# Sequence edits in a minibinder against a Bacillota terminase

The target was a terminase from Bacillota, possibly a single domain of it.

Target sequence: MSKRAQELQIDIDNMTISHPVVPGKVLVIVIDGVQGKAKVAEAVEHGFTIVETAKGKTARIKFEESELF

Starting binder sequence: SKLLIVIAIFAVEDGKLVAYAVVPLDADVTLKLKVPAKVTEESVRESLKENAGLPESEFDVSLSDDGELTIRLKRRSQ

Predicted structure:
Amino acid sequence: MSKRAQELQIDIDNMTISHPVVPGKVLVIVIDGVQGKAKVAEAVEHGFTIVETAKGKTARIKFEESELF
Amino acid sequence: SKLLIVIAIFAVEDGKLVAYAVVPLDADVTLKLKVPAKVTEESVRESLKENAGLPESEFDVSLSDDGELTIRLKRRSQ
Repeated sequence: MSKRAQELQIDIDNMTISHPVVPGKVLVIVIDGVQGKAKVAEAVEHGFTIVETAKGKTARIKFEESELF
Repeated sequence: SKLLIVIAIFAVEDGKLVAYAVVPLDADVTLKLKVPAKVTEESVRESLKENAGLPESEFDVSLSDDGELTIRLKRRSQ
């Protein structure tokens, strides 16, 4: 299972998430308060890390990597 | 129904937390992060202001002796 985005447990009563931060990594944390879900992903080093929404909800997280020419 | 999406981007570089808080909020959100011992509360505060462009009124920062960093993103629209 090669998922870049991993689900986080969210404390809905306090709207709180917890996650370690590791040197050398850029983390993107997305919290969707409508669905009560949260995810963390490593950002791509070059390119775009995209949160796509539909009808007021998060639909997916997409990754577009590029290389310098 | 309202969408509440928060995007928060963090990296640790040379013992400093680099933070990019991206999305305005309709509610308070708390992030609890375990950070290396070299990270200081003041360096996080400076990164939130300088890199993420948040006014000090829009966040609270605290750092425990155990390395747990708490960032509260405040609901203060404008």

All structures and binding effects described here were computed, and none was measured experimentally.

(1) With tyrosine in place of Leu4 and lysine in place of Leu17, the binder's predicted affinity fell. Binder Leu4 had made a backbone hydrogen bond to target Gly33, and binder Leu17 had grazed target Val21. The variant could not be placed reliably on the target, and neither edit could be singled out. The starting design remained the template, meaning the best design so far.

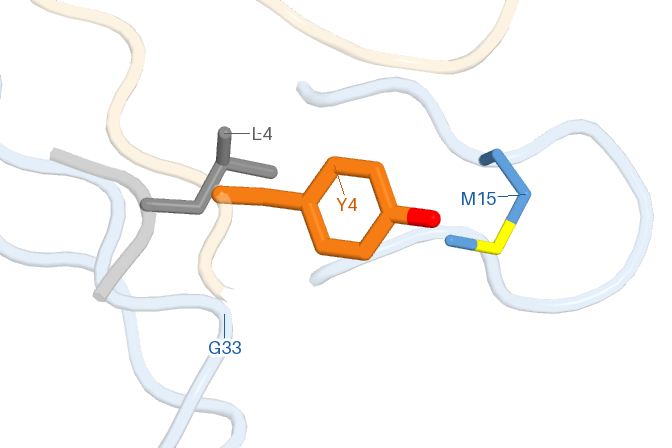
Tyrosine (new side chain, orange) in place of binder Leu4 (old side chain, gray), with target Met15 and Gly33 in blue. Throughout, dashed lines are the polar contacts of just the one model drawn; the text counts only contacts that most of the models share.

(2) After the introduction of tyrosine in place of Ile7, modelled binding appeared unchanged. In the binder's first strand, isoleucine had rested against target Val51, and tyrosine also reached target Val30. Binder Ile5 gained a contact with target Lys57. The valine patch seemed to accept a larger, mostly nonpolar side chain without rewarding it, and the edit was not kept.

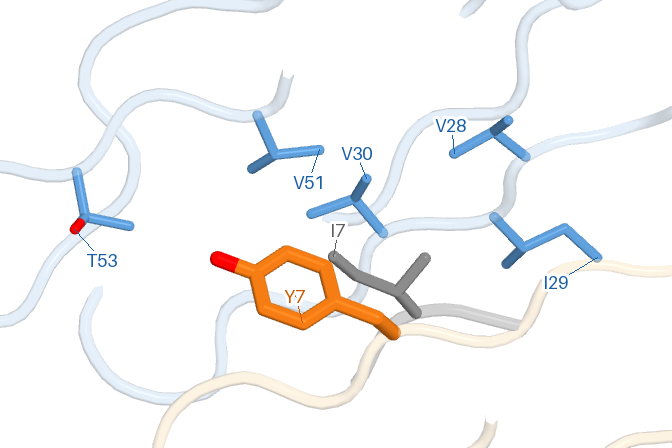
Tyrosine in place of binder Ile7, with target Val28, Val30 and Val51.

(3) Engineered into the template, proline in place of Val12 and lysine in place of Thr30 loosened predicted binding. Binder Val12 had touched target Val21 and Pro23, while Thr30, in the binder's third strand, had made backbone hydrogen bonds to target Met15 and Ile17. No dependable complex emerged, and both edits were dropped. Proline suits strands poorly, although its effect was not isolated.

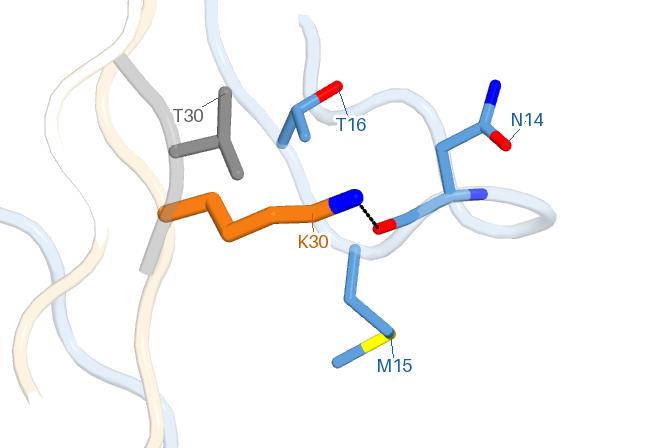
Lysine in place of binder Thr30, with target Asn14, Met15 and Thr16.

(4) The variant with glycine in place of Leu4 and leucine in place of Ala27 had a higher computed affinity than the template. Both positions lay in binder loops. Glycine kept the backbone bond to target Gly33, and leucine met target Met15, where alanine had made no lasting contact. Binder Ile5 and Val29 also gained contacts with target Lys57 and Ile31, respectively. Added nonpolar packing, a more flexible loop or both may have helped. This variant became the template.

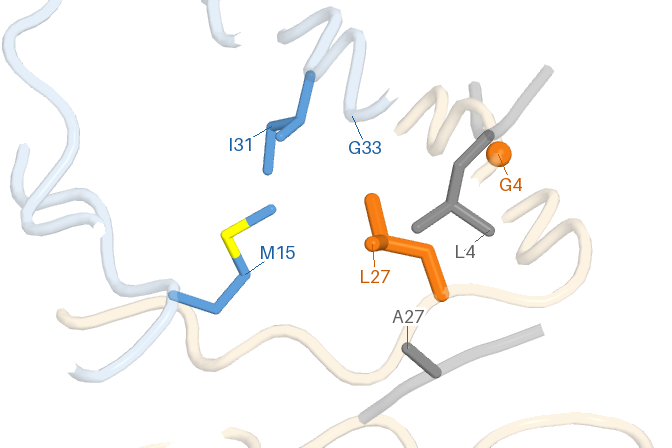
Glycine in place of binder Leu4 and leucine in place of binder Ala27, with target Met15, Ile31 and Gly33.

(5) With valine in place of Ile5 and glutamate in place of Asp28, predicted affinity stayed about where it was. In the binder's first strand, the shorter valine kept the contact with target Asp32 but lost target Lys57. Either acidic residue at binder loop position 28 only brushed target Met15. The lost contact appeared to matter little, and the template was retained.

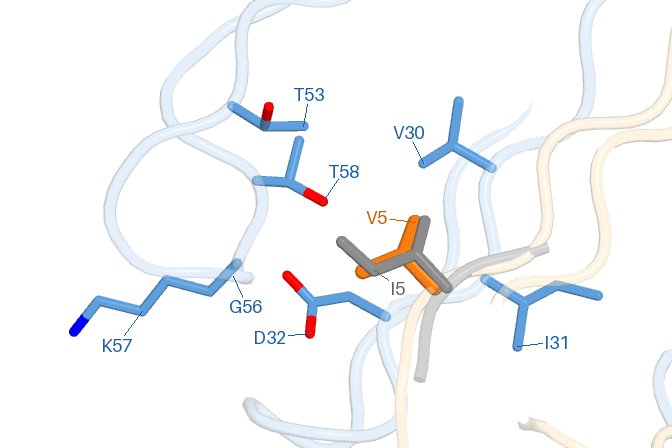
Valine in place of binder Ile5, with target Asp32, Lys57 and Thr58.

(6) Binding with phenylalanine in place of Leu3 was predicted to be essentially unchanged. The leucine, in a binder loop, had lain against target Val34, whereas phenylalanine found no stable partner. That contact therefore seemed dispensable, and the edit was not adopted.

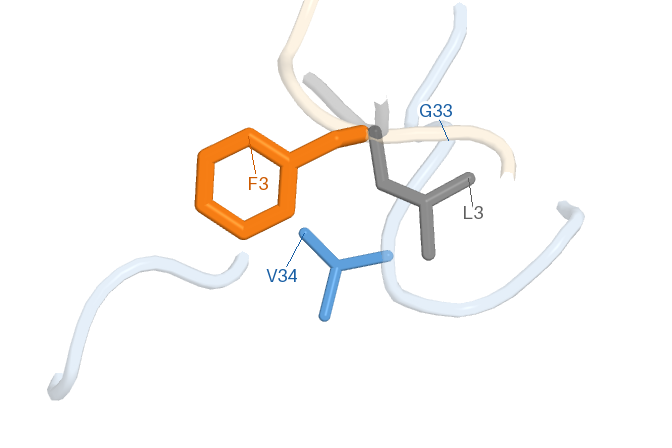
Phenylalanine in place of binder Leu3, with target Gly33 and Val34.

(7) Introduced into the template, histidine in place of Lys34 preserved modelled binding. At this position in the binder's third strand, both residues made backbone hydrogen bonds to target His19 and Val21 and leaned on target Pro20. An interaction made largely through the main chain probably explained the tolerance. Lysine was retained.

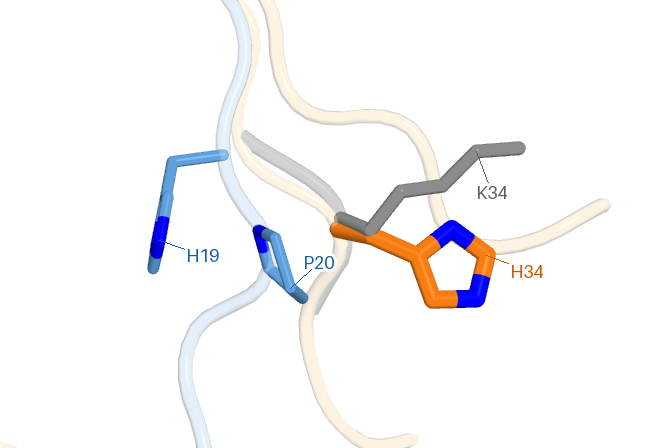
Histidine in place of binder Lys34, with target His19 and Pro20.

(8) For the variant with tryptophan in place of Leu33, expected affinity was far lower than the template's. The leucine, in the binder's third strand, had packed against target Val21, and the variant had no reliable bound arrangement. The indole ring was plausibly too bulky to fit beside the paired strands. The edit was discarded.

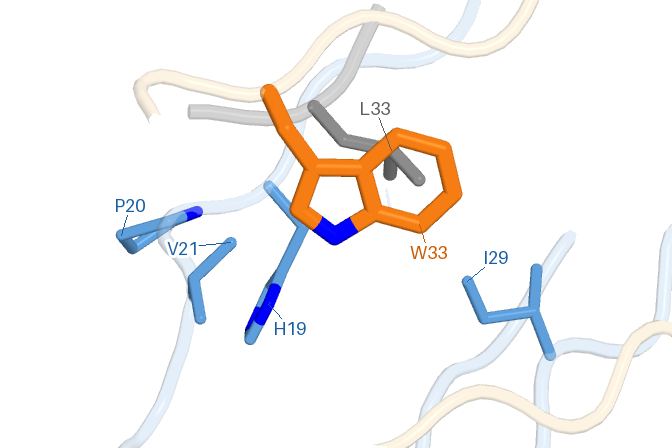
Tryptophan in place of binder Leu33, with target His19, Pro20, Val21 and Ile29.

(9) With lysine in place of Tyr20 and proline in place of Ala37, predicted affinity rose. Lysine, in the binder's second strand, gave up the tyrosine's contact with target Val26, and binder loop position 37 stayed largely clear of the target before and after. Elsewhere, binder Phe10 picked up packing against target Ile29. Contacts at the edited sites did not explain the gain, though proline may have stiffened the loop. Both edits were carried forward.

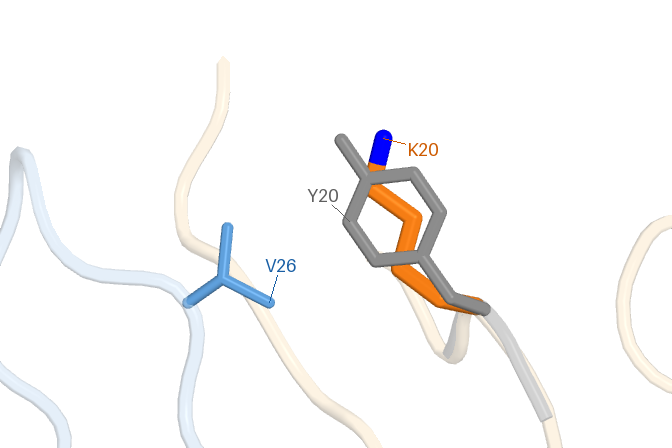
Lysine in place of binder Tyr20, with target Val26.

(10) Computed binding with lysine in place of Ile7 and leucine in place of Val29 was greatly reduced. Ile7, in the binder's first strand, had touched target Val51, and Val29, in its third, had touched target Ile31. The variant's position on the target was uncertain. A charged side chain among the target's valines was a plausible cause, but the larger leucine could also have crowded its site. Neither edit was kept.

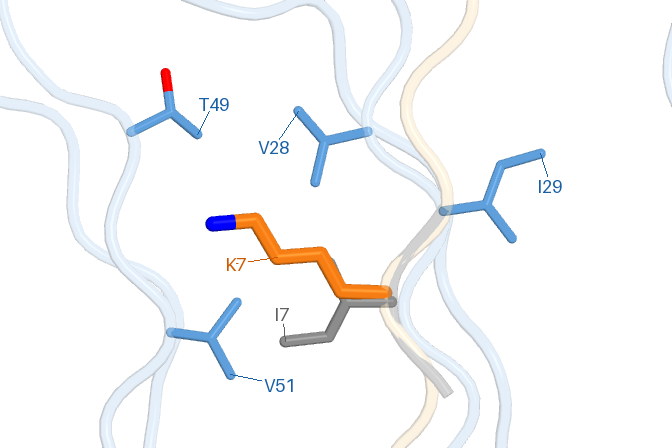
Lysine in place of binder Ile7, with target Val28, Ile29, Thr49 and Val51.

(11) Built into the template, leucine in place of Phe10 weakened predicted binding. This residue of the binder's first strand kept its backbone bond to target Leu27 but no longer reached target Ile29. The binder's own Leu27 also lost contact with target Gly33. The aromatic ring apparently supplied packing that the smaller leucine could not, and phenylalanine stayed.

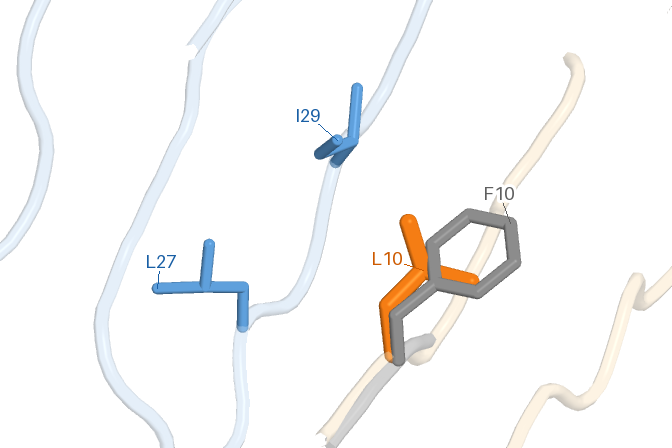
Leucine in place of binder Phe10, with target Leu27 and Ile29.

(12) The variant with leucine in place of Gly4 and serine in place of Pro36 had a much lower modelled affinity than the template. The restored leucine kept the backbone bond to target Gly33 and added packing against target Gly33 and Val34, while binder Leu27 lost its contact with that glycine. In another binder loop, serine gave up the proline's contact with target Pro23. Competition between the two leucines, the loss of a rigid nonpolar ring or both may have been responsible. The template was retained.

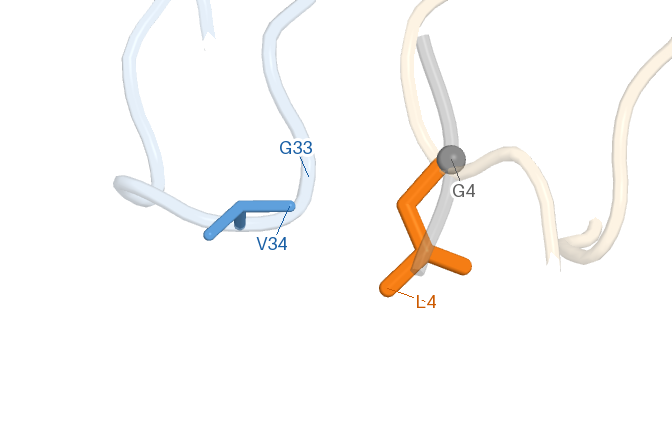
Leucine in place of binder Gly4, with target Gly33 and Val34.

(13) With isoleucine in place of Leu31, predicted affinity rose sharply. In the binder's third strand, leucine had touched target Ile17, and isoleucine reached both that residue and the target's own Ile31. Binder Val29 gained target Met15, binder Pro36 shifted from target Pro23 to Val21, and binder Leu17 lost target Val21. Because the two side chains are isomers, shape was the likely cause: branching at the beta carbon favors strands and may have fitted better against the target's isoleucines. This variant became the template.

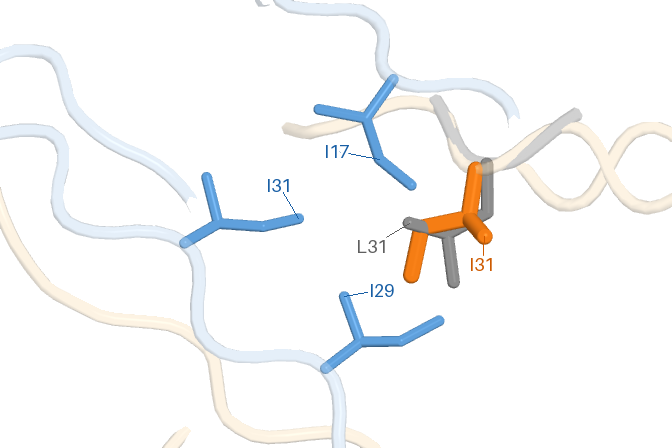
Isoleucine in place of binder Leu31, with target Ile17, Ile29 and Ile31.

(14) After the introduction of tyrosine in place of Ala8 and phenylalanine in place of Leu27, expected binding was much weaker. In the binder's first strand, tyrosine kept the backbone bond to target Ile29 and also touched target Ile31. In the loop, phenylalanine kept target Met15 but exchanged target Gly33 for Asp13 and Asn14. Other contacts formed, including a backbone bond from binder Asp28 to target Met15, but binder Leu3, Ile9 and Val29 lost target Val34, Val28 and Ile31, respectively. One or both rings may have displaced better packing, and both edits were dropped.

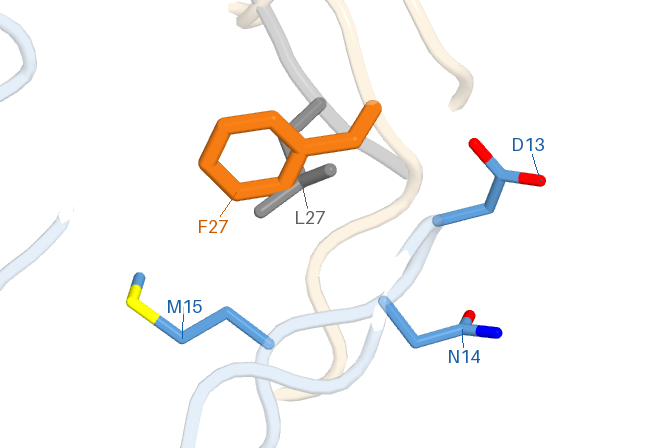
Phenylalanine in place of binder Leu27, with target Asp13, Asn14 and Met15 and the old binder overlaid on the new pose.

(15) Engineered into the template, methionine in place of Leu3 and glycine in place of Val12 greatly loosened computed binding. Binder loop position 3 moved from target Gly33 and Val34 to target Gly56. In the first strand, glycine made backbone bonds to target Gly24 and Lys25 but lacked the valine's packing against target Val21 and Pro23. Binder Leu17 and Leu33 gained contacts, whereas binder Ile5, Ala11 and Val29 lost some. Removing a nonpolar, strand-favoring side chain was a plausible cost, although the edits were not separated. Neither was adopted.

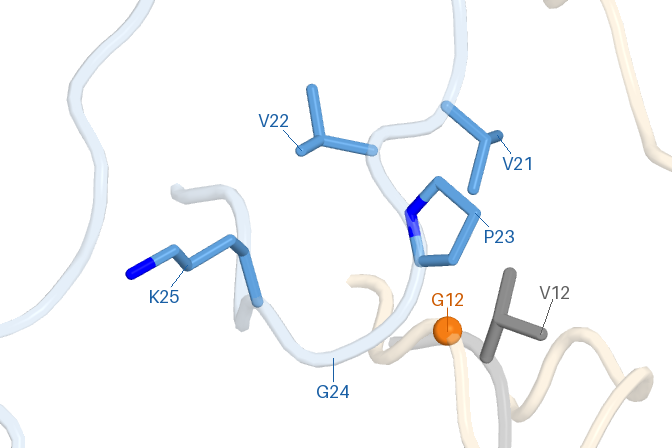
Glycine in place of binder Val12, with target Val21, Pro23, Gly24 and Lys25.

(16) For the variant with tryptophan in place of Phe10 and lysine in place of Val12, predicted affinity was far below the template's. In the binder's first strand, Phe10 had lain against target Ile29, and Val12 against target Val21 and Pro23. No trustworthy complex was obtained. An oversized ring, a charge at a nonpolar site or both could have disrupted the fit, and the edits were discarded.

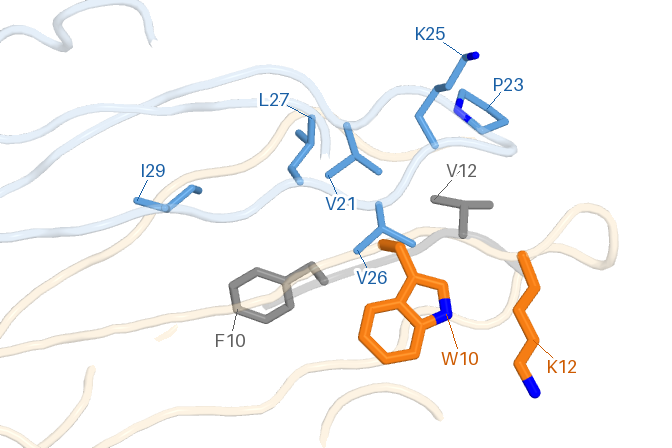
Tryptophan in place of binder Phe10 and lysine in place of binder Val12, with target Val21, Pro23, Leu27 and Ile29.

(17) With glutamate in place of Val6, modelled affinity fell steeply. The valine, in the binder's first strand, had made a backbone hydrogen bond to target Ile31, and the variant settled into no clear binding position. Glutamate can make the same bond, so the loss probably came from its charge beside a nonpolar residue or its weaker preference for strands. Valine was retained.

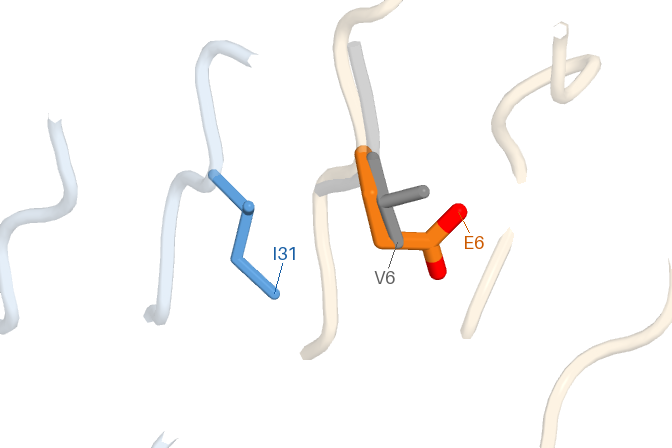
Glutamate in place of binder Val6, with target Ile31.

(18) Predicted binding with valine in place of Ile9 was about the same. Both residues rested against target Val28 from the binder's first strand, and binder Lys20 gained a contact with target Val26. A smaller beta-branched side chain appeared sufficient here, but the edit was not carried forward.

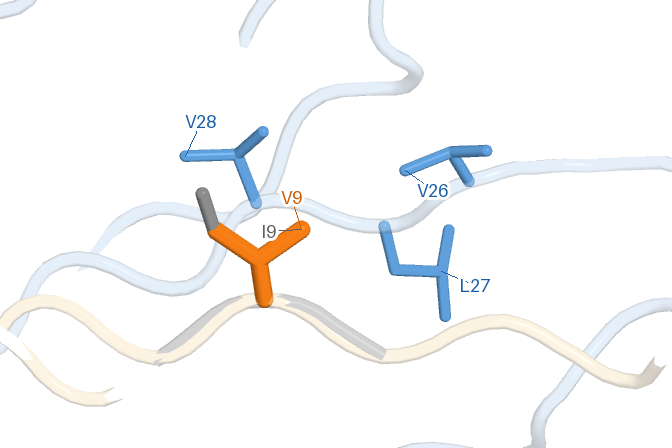
Valine in place of binder Ile9, with target Val26, Leu27 and Val28.

(19) Introduced into the template, lysine in place of Ile7 and glycine in place of Ala8 severely weakened computed binding. Binder Ile7 had packed against target Val30 and Val51, and binder Ala8 had made a backbone bond to target Ile29. The variant could not be positioned with any certainty. Its resemblance to variant 10 suggested that the valine patch disfavored lysine, but lysine was never tested alone, and glycine may also have destabilized the strand. The template was retained.

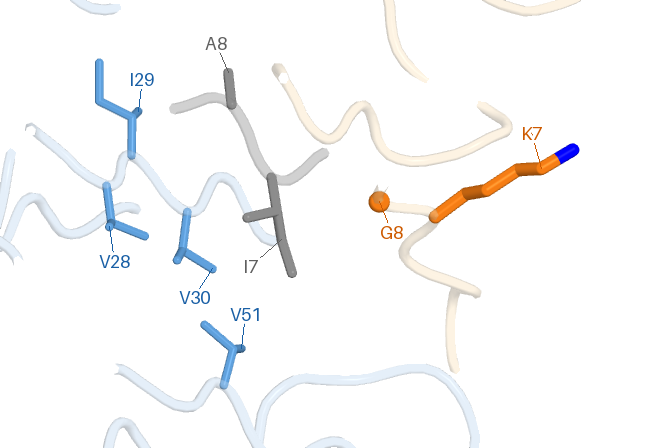
Lysine in place of binder Ile7 and glycine in place of binder Ala8, overlaid on the earlier design's pose, with target Val28, Ile29, Val30 and Val51.

The best design overall was variant 13, which had a confidently modelled interface and was predicted to bind far better than the starting design. It carried glycine in place of Leu4, lysine in place of Tyr20, leucine in place of Ala27, isoleucine in place of Leu31 and proline in place of Ala37.

Final binder sequence: SKLGIVIAIFAVEDGKLVAKAVVPLDLDVTIKLKVPPKVTEESVRESLKENAGLPESEFDVSLSDDGELTIRLKRRSQ

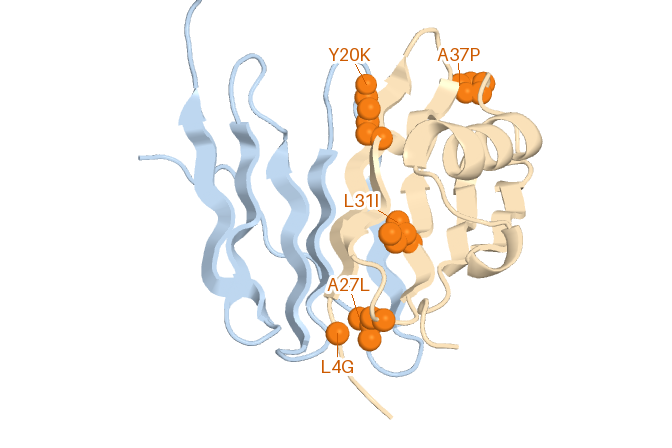
The final complex, with the target in pale blue, the binder in pale orange and the side chains that differ from the start as orange spheres.

The predictions favored a binder that paired its backbone with two target strands. Binder positions 4, 6, 8 and 10 bonded to target Gly33, Ile31, Ile29 and Leu27, and binder positions 30, 32 and 34 bonded along the target from Met15 to Val21. Around this pairing, they favored nonpolar binder side chains of closely matched size: isoleucine at 31 against target Ile17 and Ile31, phenylalanine at 10 against target Ile29, leucine at 33 against target Val21, and valine at 6. Support for binder Gly4 with Leu27, Lys20 with Pro37, and the retention of Val12 and Pro36 came only from combined edits.

Phenylalanine at binder position 3, tyrosine at 7, valine at 9 and histidine at 34 were tolerated without predicted gain. The predictions disfavored glutamate at 6, leucine at 10 and tryptophan at 33. Less directly, they argued against lysine at 7 or 12, glycine or proline in the first strand, and larger rings at 8, 10 or 27, even where an edit created new contacts.